# Side-chain replacements in a minibinder against a DSBA-like protein

The target is a DSBA-like thioredoxin domain-containing protein from Gammaproteobacteria.

Target sequence: MLQKTLLYLFDPWCGLCYAAAPALDALTNDSSIELMLLPSGLFTGRGARPQNREWAEYAWANDQRIEALTGQVFSEAYRQQVLLGPHGSFDSGPMTRALTLARGLDRRLELPLLHHFQRQRYIDGRETSSARVAAAITSGFLERHGYASDPVVFAEQLNADDALALLACERIDETQRMMESEQVRGVLKLYLQTAGQLQPVSSEVLYQGADAVLEAIAVMRQMPA

Starting binder sequence: SRLLDELQKEIRRLRKEALDLFAAGEIEKSKEVYRQQLRVGILYVIAEMEYYRRKAAGLPTDN

Predicted structure:
């Protein structure tokens, strides 16, 4: 009945966000939690980067540090097929559009789809910067969750629908405005939203797991502003 | 929000219609209903963003 609204600032290609996935999945099992996904645009549009060996080496080194700290696997398939893969931009735009479209179909699917994309990228080594690949992954996900899905129709919407593209950009723009006003830099960030206020949940707590997050939220709610 | 609830209801109705048409072999009609569902889904996300924007600013959210 009473909802606790959490705001989750992310980018689909942030390794720290992937490492937080188990805790976030567990949080959404609590029916009193409403999780709002806020795409930051860190690696989208102006944040997109050319994918080359120098970037691949930097990203891999960061990913290995994250794996050591969290236990989340960054596979050799991901290194070889995505980071060192033939061509692409380091650009999470297609995944953000796919997430936006899936949220419109059923808002409960957005986080599971994000985590499915992360597994497809970091474990299976799928090139998710491709809108065609993102559409295929999303279509398969939706079918498994009982949604009528035609991969051709979904890909057409993902690639060519101006309203969807504008909406995904507006989601990013709104997230960036919030980050600016709260003086937030970077992702992964989690906030408890109360009466016009945002209270940060520390990233360290998030990596300790969902129980730690729920305990922190309970304490935060007992501390009036 | 009443608007968000009504849009979700229409999305669920369209989903069922598309699935029923597909099961009946009406593949092209099913695809058209699925396109409608996606369009209503875009409207839902637009309305949802406005709802939470107003909530964060302390404004009325029942429109």
């Amino acid at each position: 009945m009473l909802q606790k609204t959490l705001l989750y600032l992310f980018d689909p290609w942030c390794g720290l966000c992937y490492a937080a996935a188990p805790a976030l999945d567990a949080l959404t099992n609590d029916s009193s939690i409403e999780l709002m996904l806020l795409p930051s645009g860190l690696f989208t549009g102006r944040g997109a980067r050319p994918q080359n060996r120098e970037w691949a080496e930097y990203a891999w080194a960061n990913d290995q540090r994250i794996e050591a700290l969290t236990g989340q696997v960054f596979s050799e398939a991901y290194r070889q097929q995505v980071l060192l893969g033939p061509h692409g931009s380091f650009d999470s735009g297609p995944m953000t559009r796919a997430l936006t479209l899936a949220r419109g179909l059923d808002r409960r699917l957005e986080l599971p789809l994000l985590h499915h994309f992360q597994r497809q990228r970091y474990i299976d080594g799928r090139e998710t910067s491709s809108a065609r690949v993102a559409a295929a992954i999303t279509s398969g996900f939706l079918e498994r969750h009982g949604y009528a899905s035609d991969p051709v129709v979904f890909a057409e919407q993902l690639n060519a629908d101006d309203a969807l593209a504008l909406l995904a950009c507006e989601r990013i723009d709104e997230t960036q405005r919030m980050m600016e006003s709260e003086q937030v830099r970077g992702v992964l960030k989690l906030y408890l939203q109360t009466a016009g206020q945002l209270q940060p949940v520390s990233s360290e707590v998030l990596y300790q797991g969902a129980d730690a997050v729920l305990e922190a939220i309970a304490v935060m709610r007992q501390m009036p502003a | 929000s009443r608007l968000l609830d009504e849009l979700q209801k229409e999305i669920r109705r369209l989903r069922k219609e598309a699935l029923d048409l597909f099961a009946a072999g009406e593949i092209e009609k099913s695809k058209e209903v699925y396109r409608q569902q996606l369009r209503v889904g875009i409207l839902y996300v637009i309305a949802e963003m406005e709802y939470y924007r107003r909530k964060a600013a302390g404004l009325p959210t029942d429109n």

All structures and binding effects below are model predictions, and experiments might show otherwise.

## The middle of binder helix 2

The first mutant carries L38F and E48D. In the starting binder, L38 contacts target L101, L105 and Q157, while E48 forms salt bridges with target R103 and R107. Predicted affinity increases, and this mutant becomes the template, the design on which further replacements are made. F38 trades target L105 for D161 and L164, and the shorter D48 pairs only with R103. The ring may fill the largely nonpolar site more fully.

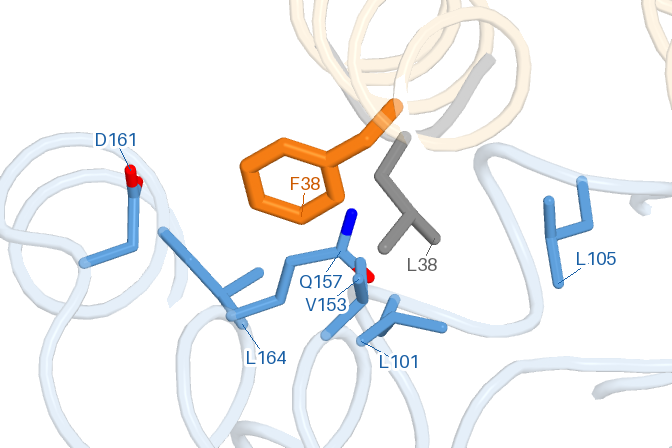
L38F, with the old side chain in gray, the new one in orange, and target residues including L101, L105, Q157 and L164 in blue. Throughout, dashed lines are the polar contacts of just the one model drawn; the text goes by what most predictions agree on, which may be fewer bonds.

F38L alone removes the ring from beside target L101, Q157, D161 and L164. The reversal is predicted to be deleterious, so F38 stays. Leucine recovers target L105 but loses D161 and L164, suggesting that phenylalanine's longer reach helps in this background.

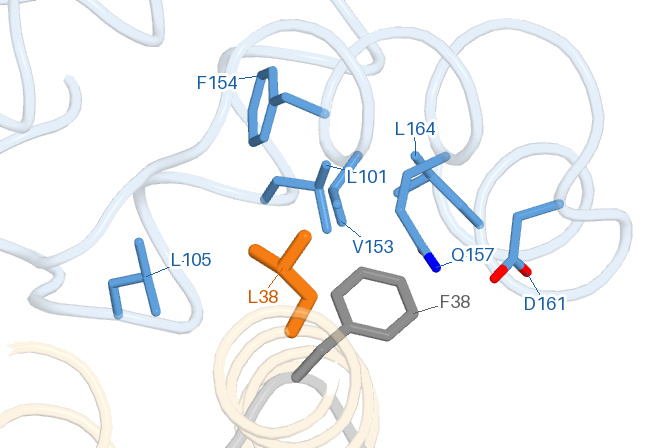
F38L among target L101, L105, Q157, D161 and L164.

G41A adds a methyl group where the binder only grazes target G104. Predicted affinity increases, and A41 joins the template. Alanine rests against target G104 and L105, and binder Q8 gains a hydrogen bond to the G104 backbone. The methyl probably fills a small gap, and alanine also favors a helix more than glycine does.

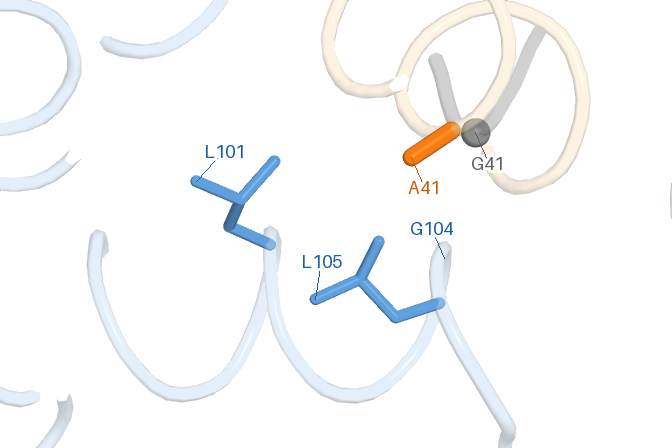
G41A beside target L101, G104 and L105.

## The central patch and its flanks

Y34L, F38S and A41N are combined next. Binder Y34 lies along target A148 to D150, hydrogen-bonding to the A148 backbone; F38 contacts target L101, L105, V153, F154 and Q157; and A41 meets target G104 and L105. Predicted affinity decreases sharply, and the template is kept. The binder shifts, placing L34 on target V153 and Q157, S38 in a hydrogen bond with target D161, and N41 on target L167. Loss of both rings and crowding at position 41 could each contribute.

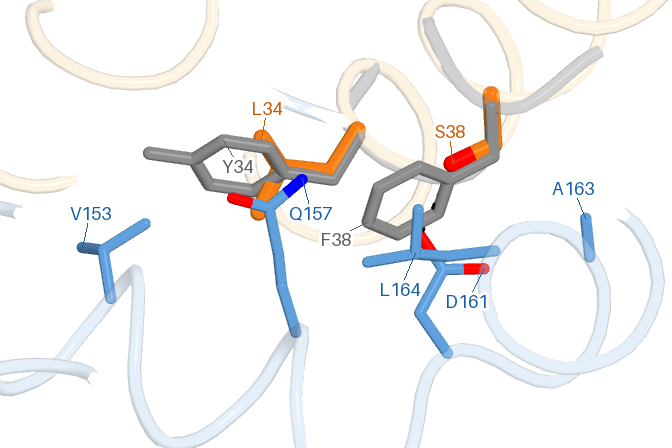
F38S and Y34L near target V153, Q157, D161 and A163, with the old binder laid onto the new pose.

Q8S and A56L alter the glutamine bonded to the target G104 backbone and an alanine that scarcely reaches target Q193 and G196. The pair is predicted to be neutral and is not retained. S8 has no stable partner, whereas L56 touches target L7. Either both contacts matter little, or the gain offsets the loss.

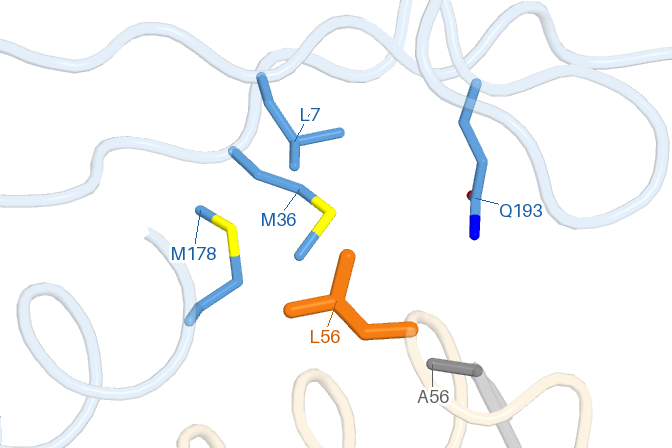
A56L near target L7, M36, M178 and Q193.

Another mutant combines K31G, A41L and R53G. In the template, K31 touches target D150 and V153, A41 sits against target G104 and L105, and R53 pairs with target E174. Predicted affinity decreases, and the template stands. Neither glycine holds a contact, and L41 lies on target L167 in a shifted pose. Both mutants with a residue larger than alanine at position 41 thus move, which suggests limited room, although neither isolates that replacement.

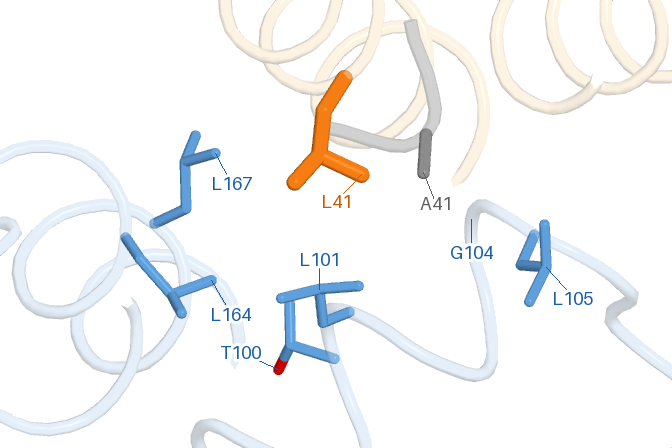
A41L with target G104, L105, L164 and L167.

I11M and F38S change an isoleucine touching target L105 and the ring lying among target L101, L105, V153, F154 and Q157. The combination is predicted to be deleterious and is set aside. M11 contacts target G104 and L105, while S38 offers only a hydrogen bond to target Q157. Lost nonpolar burial at position 38 is the likelier cause, though a cost from methionine is not excluded.

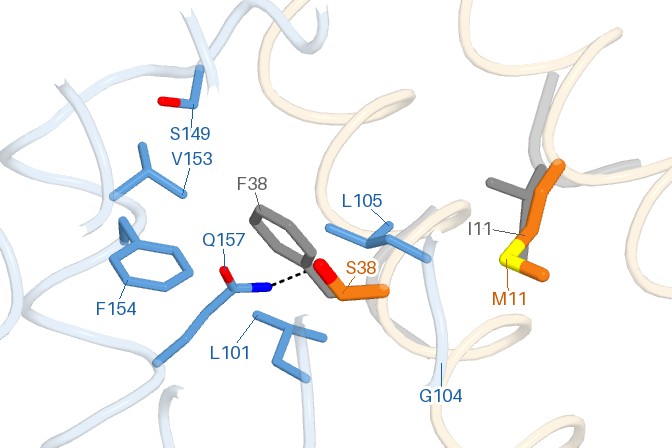
F38S and I11M with target L101, G104, L105, F154 and Q157.

## Charged and polar positions around the patch

Q8E and D48E affect the binder's hydrogen bond to the target G104 backbone and its salt bridge to target R103, respectively. Predicted affinity is essentially unchanged, and the template remains. E8 makes no lasting contact, while the longer E48 reaches both target R103 and R107. The added salt bridge may balance the lost hydrogen bond.

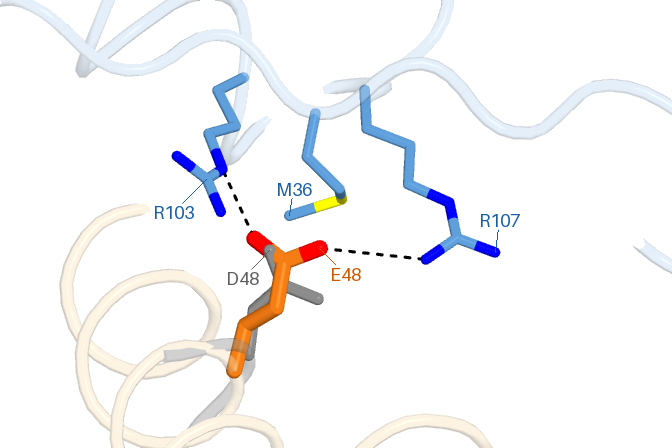
D48E near target M36, R103 and R107.

F22K, F38L and D48E are introduced together. Binder F22 has no stable target contact, F38 occupies the site around target L101 and F154, and D48 pairs with target R103. This mutant is predicted to be beneficial, and all three replacements enter the template. K22 forms a salt bridge with target E143, L38 keeps the ring's partners except V153, and E48 engages target R103 and R107. Since F38L was unfavorable earlier and D48E was part of a neutral pair, the K22 salt bridge is a plausible contributor, but no mutant tests it alone.

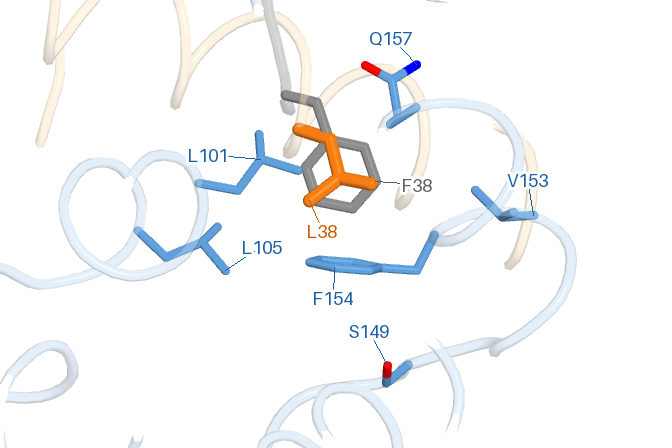
F38L among target L101, L105, V153, F154 and Q157.

A18K, Q37K and E48V replace an alanine that brushes target A148, a glutamine against target L105 and Y147, and the glutamate paired with target R103 and R107. The set is predicted to be strongly deleterious and is dropped. No reliable binding pose emerges, so new contacts cannot be assigned. Valine cannot form the salt bridges, and the lysines may bring charge into partly buried surroundings.

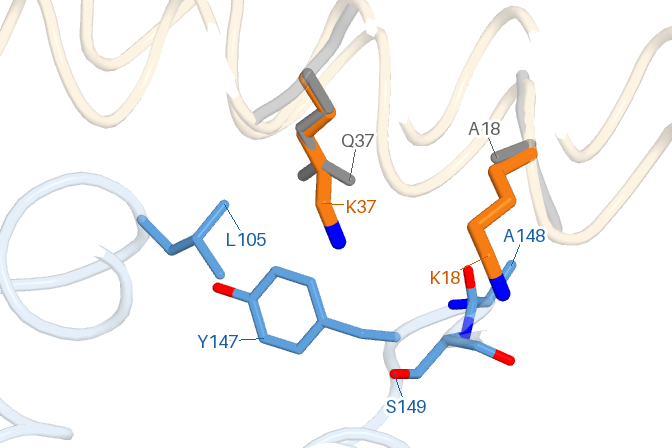
Q37K and A18K near target L105, Y147 and A148, with the mutant laid onto the template's pose.

## Contacts with the target loop around Y147

R15N and L19K both lie in binder helix 1. R15 hydrogen-bonds to the backbone of target H145 and G146 and leans on Y147, while L19 covers target G146 to A148. The predicted effect is neutral, and neither is adopted. N15 bonds to the target backbone at A148 and K19 at G146, with both touching Y147. The loop's backbone seems to accept different hydrogen-bonding partners.

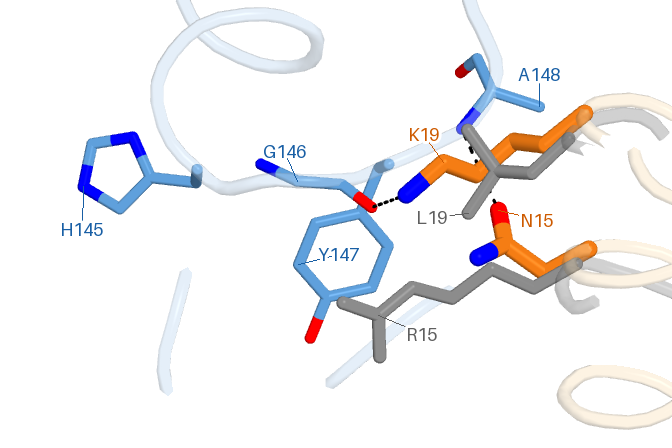
L19K and R15N along target H145, G146, Y147 and A148.

R15H alters the same loop-binding arginine, here alongside E48A at the glutamate that bridges target R103 and R107. Predicted affinity decreases, leaving the template in place. H15 still bonds to the target backbone, at G146 and A148, but A48 has no steady contact. Because the loop remains engaged, the missing salt bridges are the more probable cause.

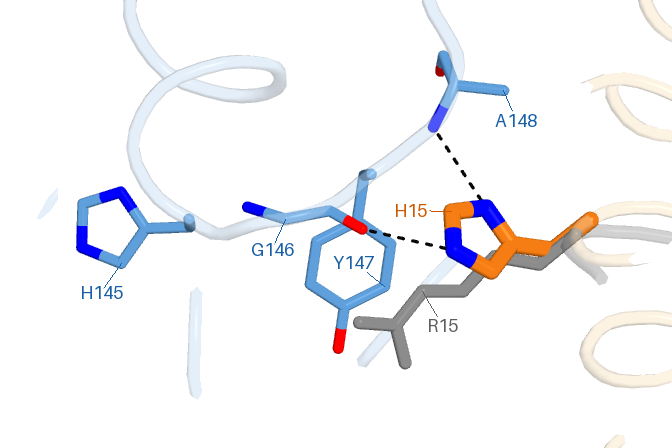
R15H beside target H145, G146, Y147 and A148.

R15N, again at the arginine that holds the loop backbone, is paired with Q37M, at the glutamine touching target L105 and Y147. Predicted affinity stays about level, so the template is unchanged. N15 bonds to the backbone of target G146 and A148, and M37 keeps target L105 but loses Y147. Methionine's similar length and lack of charge may let it stand in for glutamine.

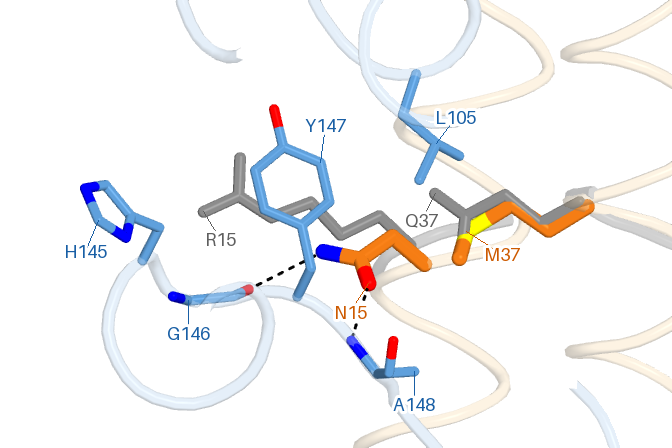
R15N and Q37M with target L105 and the loop from H145 to A148.

## Helix 2 against the target helices

Y44Q removes a binder ring that lies against target G104 and R107. It is predicted to be neutral and is not carried forward. Q44 retains only the G104 contact, implying that the ring's contact with R107 adds little.

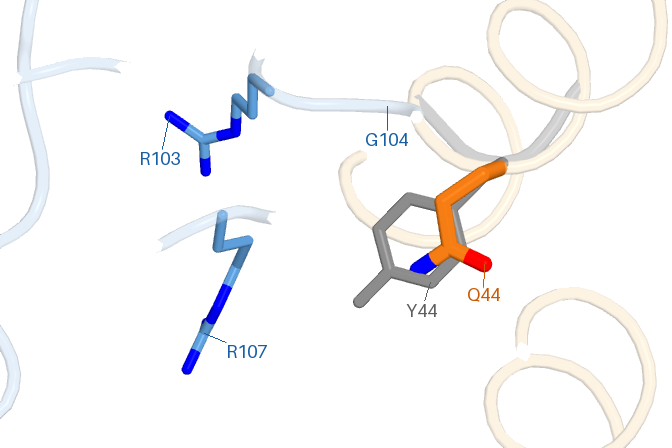
Y44Q near target R103, G104 and R107.

L38W enlarges the leucine seated among target L101, L105, F154 and Q157. A large decrease in predicted affinity follows, and L38 is kept. Tryptophan loses target L105 but reaches L158, D161 and L164, with a hydrogen bond to D161. These contacts do not explain the drop; the indole may be too bulky to fit without strain.

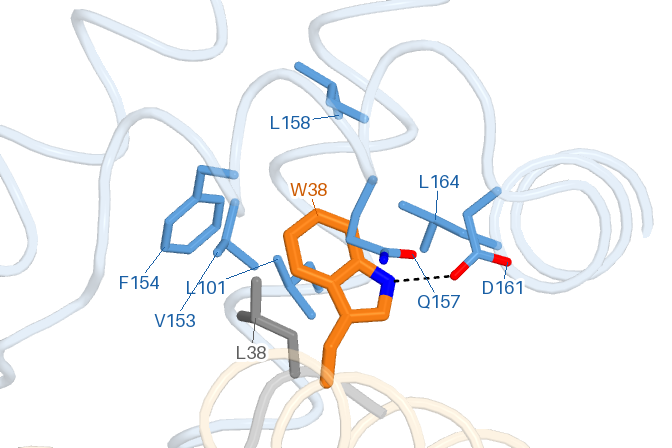
L38W among target L101, F154, Q157, L158, D161 and L164.

## The whole interface

The best design is the template produced by the F22K, F38L and D48E mutant. With positions 38 and 48 back at their original residues, it differs from the start only by F22K and G41A, and its predicted affinity is much higher.

Final binder sequence: SRLLDELQKEIRRLRKEALDLKAAGEIEKSKEVYRQQLRVAILYVIAEMEYYRRKAAGLPTDN

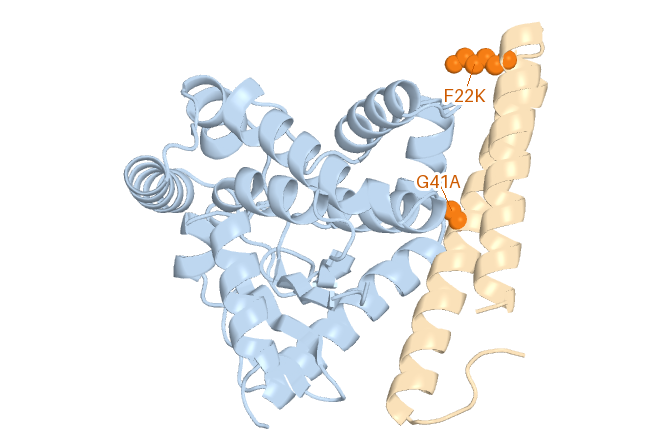
The final complex, with the target in pale blue, the binder in pale orange, and side chains that differ from the start as orange spheres.

The predictions favor a closely fitted nonpolar center. Binder position 38 suits leucine or phenylalanine against target L101, L105 and F154, with phenylalanine ahead in the only direct comparison, made on an earlier template. Position 41 suits alanine against target G104 and L105. Around this center, they favor complementary charges: an acid at binder position 48 for target R103 and R107, and probably lysine at 22 for target E143. Binder position 15 can hold the target loop backbone with arginine or asparagine, while 8, 44 and 56 appear tolerant of the replacements tried.

The clearest things to avoid in the binder are tryptophan at 38 and glycine at 41. On the less direct evidence of combined replacements, the predictions also disfavor serine at 38, residues larger than alanine at 41, uncharged residues at 48, lysines at 18 and 37, and removal of the Y34 ring or the K31 and R53 side chains.